The target was a transthyretin-like family protein from Rhabditomorpha, or possibly one domain of it: MKTVCLLLGCVLVGVNAKMQNITVKGTTICNKKRLGGVTVELWEKDTLDPNDLLASVSTSSEGEFLVKGGQNEFGSIEPFIRVIHTCNVKKSKCKRVSEYEIPKSKINGVYNMTFVTLDIHSAVDSEKC

The starting binder was a 72-residue minibinder with three helices: SNARYRLARRVLSEMSLDELYQFGREFDEMFRLTLEAMRKNPPSPRMTAKIMRQFAQVGKAYGEILREKLNQ

The predicted pose of the binder on its target:
Amino acid sequence: MKTVCLLLGCVLVGVNAKMQNITVKGTTICNKKRLGGVTVELWEKDTLDPNDLLASVSTSSEGEFLVKGGQNEFGSIEPFIRVIHTCNVKKSKCKRVSEYEIPKSKINGVYNMTFVTLDIHSAVDSEKC
Amino acid sequence: SNARYRLARRVLSEMSLDELYQFGREFDEMFRLTLEAMRKNPPSPRMTAKIMRQFAQVGKAYGEILREKLNQ
Repeated sequence: MKTVCLLLGCVLVGVNAKMQNITVKGTTICNKKRLGGVTVELWEKDTLDPNDLLASVSTSSEGEFLVKGGQNEFGSIEPFIRVIHTCNVKKSKCKRVSEYEIPKSKINGVYNMTFVTLDIHSAVDSEKC
Repeated sequence: SNARYRLARRVLSEMSLDELYQFGREFDEMFRLTLEAMRKNPPSPRMTAKIMRQFAQVGKAYGEILREKLNQ
């Protein structure tokens, strides 16, 4: 049974595990200006399986967003947001993909990022054409 | 990603034939209990597919390793 649990980790636990939710809100900023129409994706990182997209929204004309999602999981979920935007892109046809980790302490609560400054590069930041 | 399948092959390849048979019985019991739990409290279609993929990956690895051991 120990080896079965190692390989299937979250299967029985996933059926018996509690739902874990996260709400993330904030305002996207580019060069001190609110940036609307920005795609904000809520993801869950998974070691043995592909990452899960939990929810996706676009920022308002005033750059505001609120995204909520959840998943049943043994142990803590590993949430992050992925922001797809055009702030400071080098070529007009390209988009930047900026990722921000969500503190585990905010699971089952609200992570208010206040201002997400897209002109500053996050630890995971790339430009895609 | 096939990470679960690759891990399963690595772990199972180190087992004796007796250990593999025991694993098979425990795997079948886990699958039975999971199906019963899902019947009583059905998960979403997305979660159902994820659970079934996990079992399929481990089951595939098990069958391959068992066949390989029996052919040695």

The site had two parts: a hydrophobic target helix presenting V4, L7, L8, V11, L12 and V15, and a patch of loops and strands where acidic D46, D49, D52 and E73 lay alongside L48 and P50. Binder residues including A8, F23, M30, I51 and F55 covered the helix, while binder R4, K50, R53 and Q54 met the acidic patch. All structures here were computed, and every effect on binding was judged from a model's assessment of the interface, with nothing measured. Each round made substitutions in the parent sequence, meaning the best design up to that point.

Round 1 introduced M15→Q/E26→Y/K50→H/Q54→D, and the variant was predicted to bind worse. In the parent sequence, K50 formed salt bridges with target D46 and D52, and Q54 hydrogen-bonded to target D49. The variant could not be placed reliably, but a mostly neutral histidine and a negative aspartate plausibly suited this acidic surface less well.

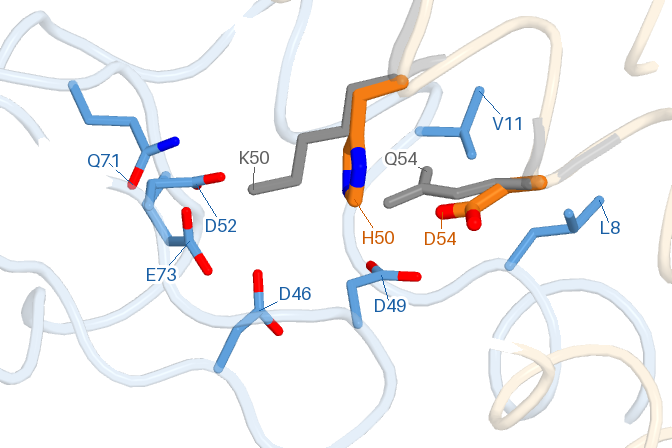
K50→H/Q54→D overlaid on the parent pose near target D46, D49 and D52, with old side chains gray, new ones orange and target residues blue. Dashes in these pictures mark polar contacts in a single prediction; the discussion ignores those that don't recur across predictions.

In round 2, A49→K alone was computed to be about neutral, and it was not kept. This position on binder helix 3 had no stable contact with the target, which may explain the indifference, although the variant's binding mode was uncertain.

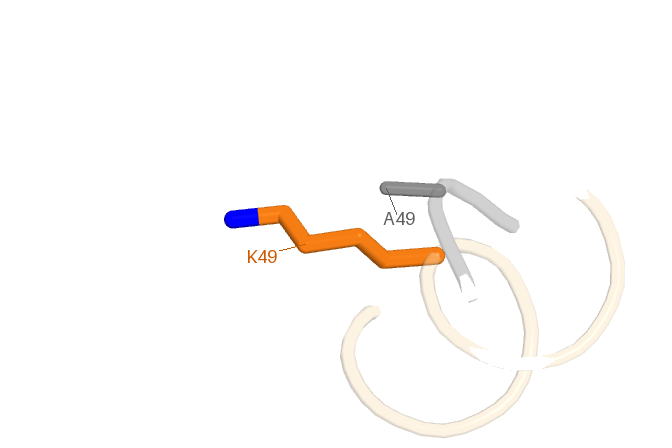
A49→K, with no target residue close enough to be drawn.

Round 3 combined R4→M/F23→I/R46→V/M47→E and was computed to be unfavorable. Binder R4 had tied both parts of the site together, hydrogen-bonding to the backbone of target L7, resting against L48 and pairing with D49. A methionine side chain cannot supply those polar interactions. No dependable pose emerged, and the loss of the binder's F23 ring or its more negative helix 3 may also have mattered.

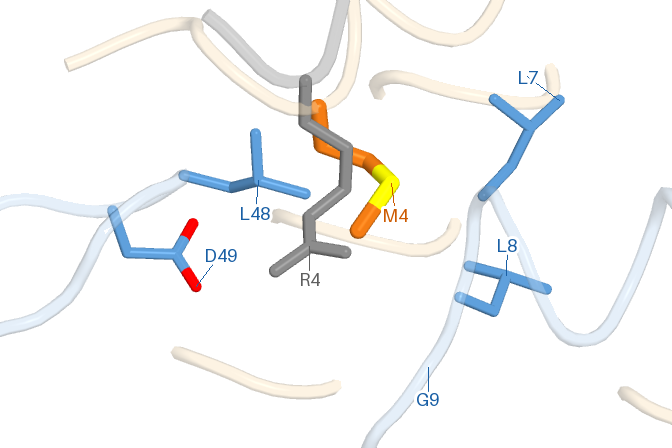
R4→M overlaid on the parent pose, with target L7, L48 and D49.

With A8→V/V11→L/M15→Q/Q54→H, round 4 was predicted to bind worse. The first two substitutions enlarged binder side chains beside target L7, and the histidine replaced a hydrogen-bond partner of target D49. Without a trustworthy model of the new contacts, the cause stayed open.

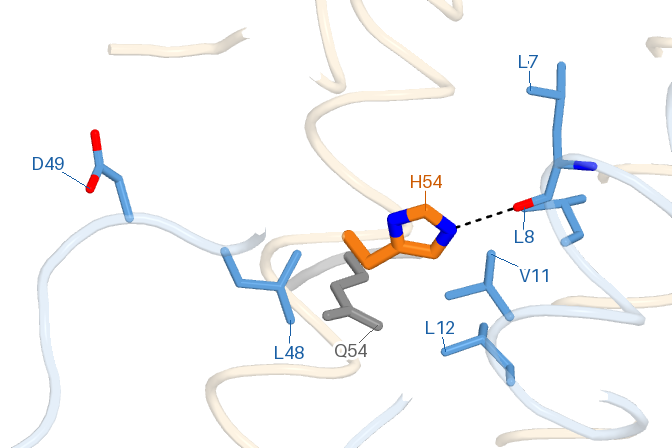
Q54→H near target L8, V11 and D49.

Round 5 tried L7→F/F23→Y/M30→V/R46→H, a set computed to be unfavorable. Binder L7, F23 and M30 had all touched the hydrophobic target helix, with M30 reaching V4 and L12. Reshaping them together may have spoiled the fit, and valine is also a poorer helix former than methionine, but the pose was too uncertain to tell.

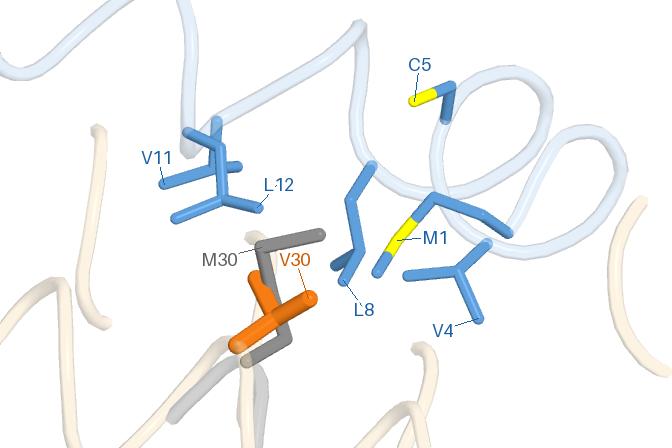
M30→V beside target V4, L8 and L12.

The round 6 variant, M15→F/E26→Q/M38→L/Q54→D, was predicted to bind worse and had no well-defined pose. As in round 1, an aspartate replaced the glutamine facing target D49. Repulsion between the carboxylates was a reasonable suspicion, though other substitutions came along both times.

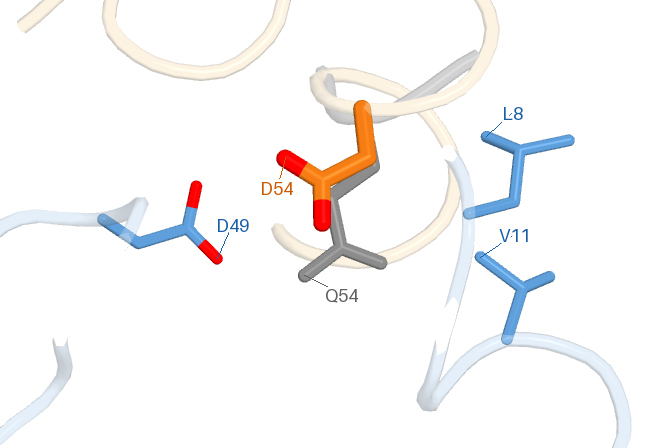
Q54→D overlaid on the parent pose, with target L8, V11 and D49.

Round 7 tested M38→E by itself, and it was computed to be unfavorable. On binder helix 2, M38 had only grazed target V15, so lost packing hardly explained the result. The new contacts were unresolved, but a charge may be costly even at the rim of a hydrophobic surface.

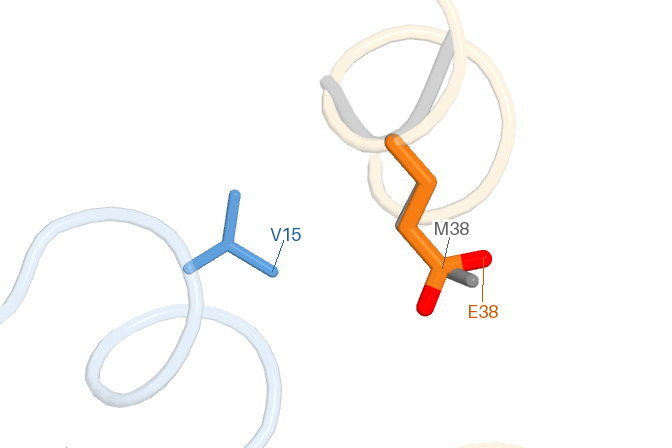
M38→E overlaid on the parent pose beside target V15.

In round 8, R4→K/E26→I/V58→I gave a variant predicted to bind worse, with no reliable placement. Lysine keeps the charge of binder R4 but lacks its branched guanidinium group, so it might struggle to engage target D49 and the L7 backbone at once. The other substitutions altered the binder residues touching target M1, L7 and L8, and could share the blame.

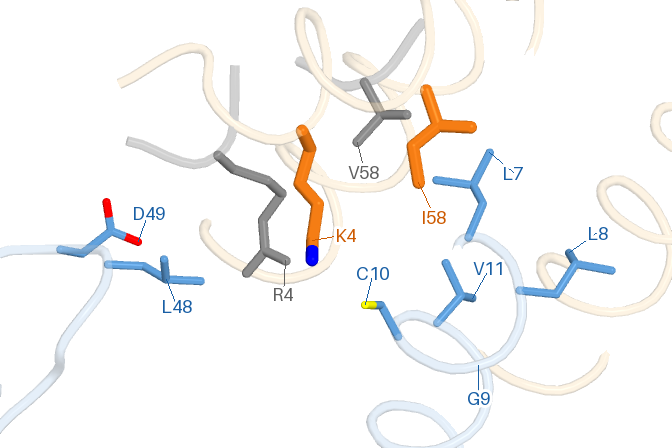
R4→K/V58→I with target L7, L8, L48 and D49.

Round 9 brought E26→L/A37→L/R53→Q, which was computed to be unfavorable. Glutamine could not preserve the salt bridge from binder R53 to target D49, and leucine added bulk where binder A37 had met target V15. Either might have hurt, as might the change opposite target M1, but the modelled complex was too doubtful to say.

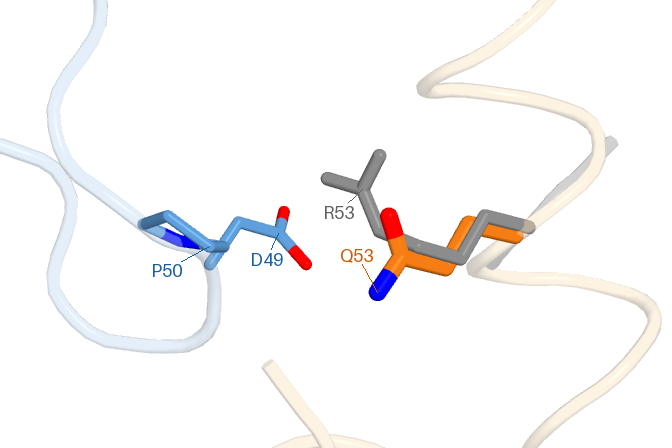
R53→Q overlaid on the parent pose near target D49 and P50.

Round 10, S1→L/T34→Y/M47→Y, was predicted to bind about as well as the parent sequence, which stayed in place. These binder residues had merely brushed the target: S1 at L48 and P50, T34 at V11 and L12, and M47 at N72. Larger side chains at these margins produced no convincing pose.

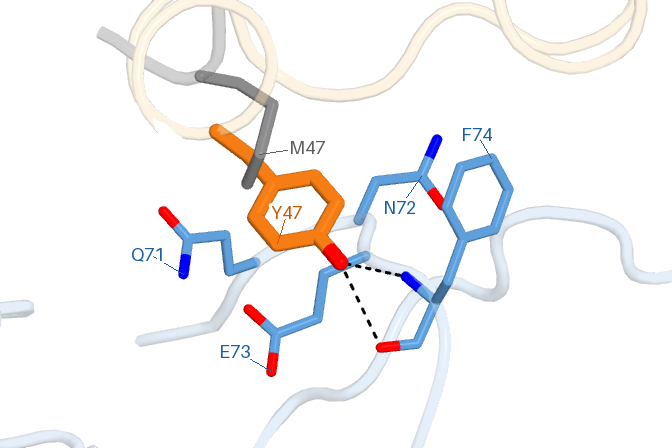
M47→Y near target Q71, N72 and E73.

For round 11, R4→Y/L7→V/A8→V/T34→Y was computed to be unfavorable. The variant's contacts could not be established, but tyrosine removed the charge that had paired with target D49, and binder L7 was shortened where it had touched target L7 and L48. The result again suggested, without isolating it, a need for arginine at position 4.

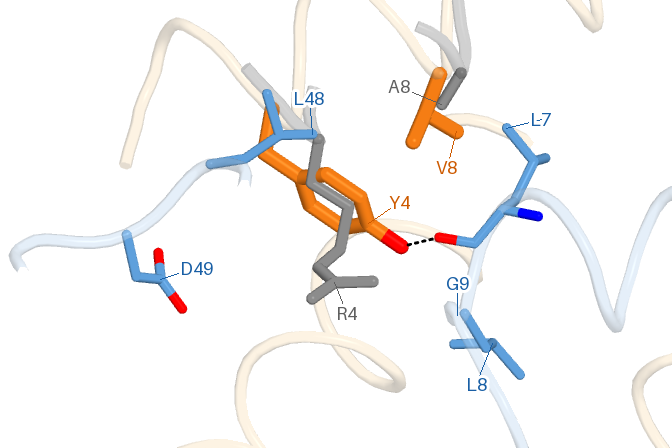
R4→Y/A8→V with target L7, L48 and D49.

Round 12 introduced A8→V/A49→K/Q54→R/R67→E, and the variant was predicted to bind far better. Where binder Q54 had hydrogen-bonded to target D49, R54 formed salt bridges with D46, D49 and E73, hydrogen-bonded to the L8 backbone and lay against L8 and D49. Arginine suits such a boundary, since its long stem can rest on hydrophobic groups while its charged tip engages carboxylates.

Binder V8 still touched target L7, and neither K49 nor E67 made a lasting contact. Nearby packing shifted: binder V11 settled onto target L7 and M30 onto target M1 and L8, while binder M15, F27 and V58 let go of target T3, L8 and L7, respectively. The contacts made R54 the likeliest contributor, but it was not tested alone. All four substitutions entered the new parent sequence.

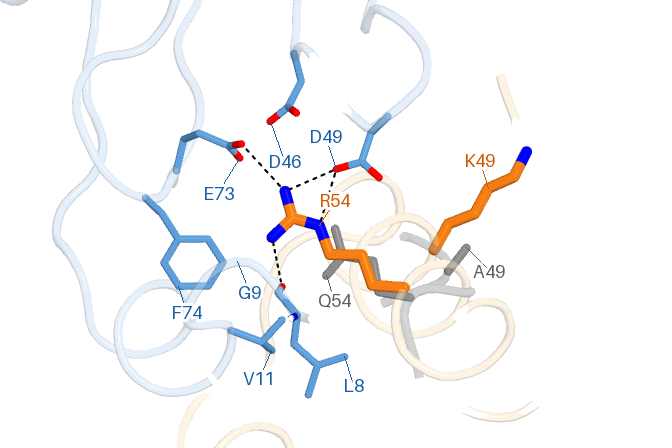
Q54→R/A49→K with target L8, D46, D49 and E73.

Round 13 added S1→M/V8→L/E26→V/R53→T and was computed to be strongly unfavorable. In the parent sequence, V8 touched target L7, E26 hydrogen-bonded to the backbone of target M1, and R53 now leaned on target P50. The variant had no credible pose. Leucine may have crowded position 8, or the beta-branched valine and threonine may have weakened their helices.

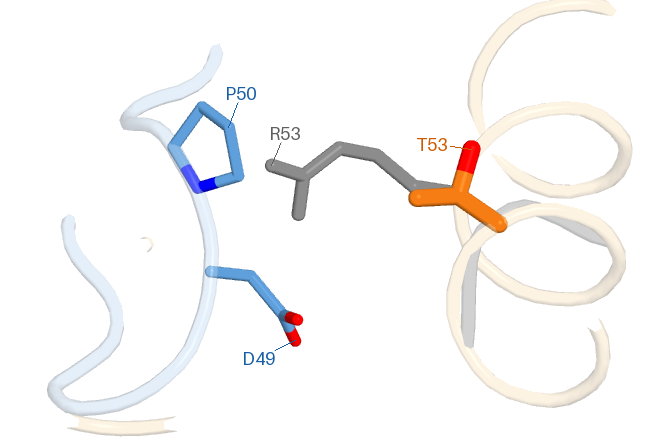
R53→T overlaid on the parent pose near target D49 and P50.

In round 14, R4→Y/V11→E/F55→Y was predicted to bind far worse. Besides giving up the R4 salt bridge, the binder acquired a carboxylate where it had touched target L7 and a hydroxyl where it had touched target L8. Burying polar groups against leucines costs them their water without offering new partners, a plausible explanation that the uncertain structure could not confirm.

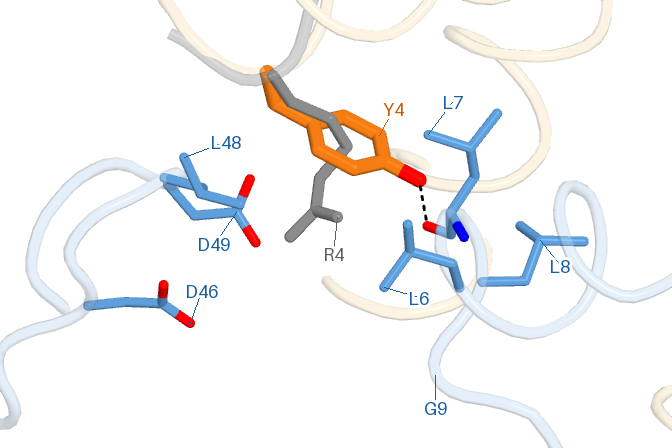
R4→Y near target L7, D46, L48 and D49.

Round 15 made the single substitution R53→Y, which was computed to be favorable and was carried forward. The arginine had rested on target P50, whereas the tyrosine scarcely reached it. Elsewhere, binder F55 gained contact with target V11, and binder R46 lost its packing against target D52. The local contacts did not explain the gain, though a small adjustment of helix 3 was possible.

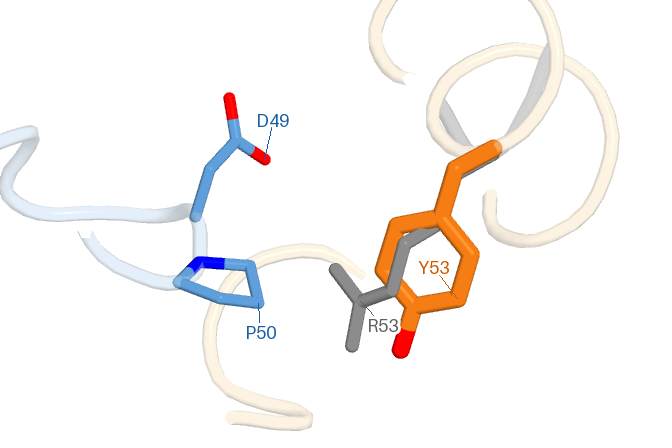
R53→Y beside target D49 and P50.

Round 16 combined F23→L/M47→L/I51→F/F55→L, a set computed to be strongly unfavorable. Binder F23 had covered target T3, V4 and L7, binder F55 had covered target L8 and V11, and binder I51 and M47 had met target V11 and Q71, respectively. Every replacement was still hydrophobic, so shape was the likely problem, with two rings removed and another added at a new spot. The variant could not be positioned well enough to check this.

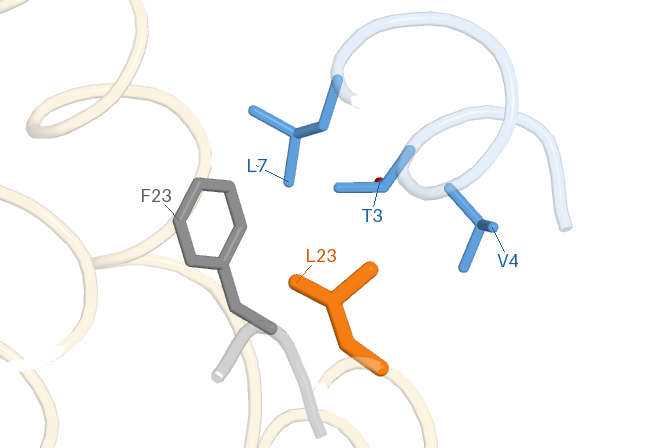
F23→L beside target T3, V4 and L7.

Round 17 applied M30→Q/P45→A/Y53→R, and the variant was predicted to bind better, so all three were kept. Binder M30 had spread across target M1, V4, C5, L8 and L12, while Q30 touched just V4 and L8. Binder E26 and E29 released target M1, with E26 moving onto K2 and V4, and binder F27 also met target V4. The restored R53 lay against target P50, and binder A45 made no lasting contact.

Helix 2 may have found a better seat around target V4, or replacing the proline may have altered the start of helix 3. No single substitution could be credited. The set also reversed the preceding favorable change, a reminder that each outcome applies to the sequence in which it was tested.

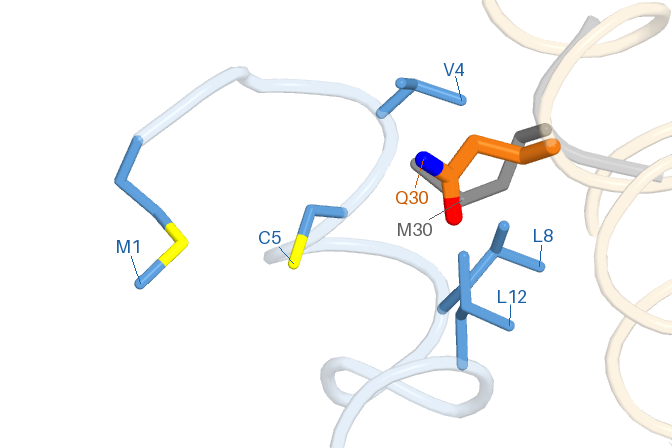
M30→Q with target M1, V4, C5, L8 and L12.

The best design overall was the round 17 variant: SNARYRLVRRVLSEMSLDELYQFGREFDEQFRLTLEAMRKNPPSARMTKKIMRRFAQVGKAYGEILEEKLNQ

It differed from the start by A8→V/M30→Q/P45→A/A49→K/Q54→R/R67→E. It was predicted to bind far better than the starting binder, and its interface was modelled with confidence.

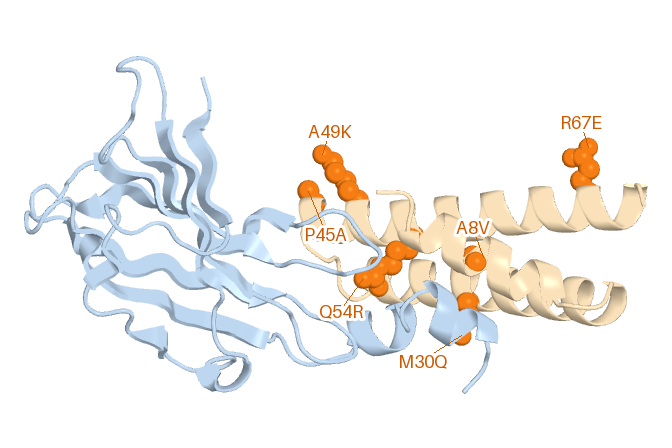
The whole final complex, with the target pale blue, the binder pale orange and the side chains that differ from the start as orange spheres.

Against this target, the predictions favored long, positively charged side chains opposite the acidic patch. Binder R4 and R54 appeared central, each pairing with target D49 while hydrogen-bonding to the backbone of the hydrophobic helix, and R54 also reached target D46 and E73. In the final model, binder K50 bridged to target E44, D52 and E73, and binder R46 hydrogen-bonded to target Q71 and the G70 backbone. Binder position 53, beside target P50, accepted arginine or tyrosine once R54 was present.

Along the target helix, the predictions favored a closely fitted, mostly nonpolar face: aliphatic binder L7, V8 and V11 around target L7, aromatic binder F23 and F27 over target V4, binder F55 and V58 on target L8, binder I51 on target V11 and binder L33 on target L12. An uncharged glutamine was accommodated at binder position 30.

The computed outcomes argued against replacing binder R4 or K50, placing aspartate or histidine at position 54, exchanging the phenylalanines at 23 and 55, or setting a carboxylate beside the hydrophobic helix at 11 or 38. Of those warnings, only the one at position 38 came from a substitution tested alone, and the rest were inferred from combinations.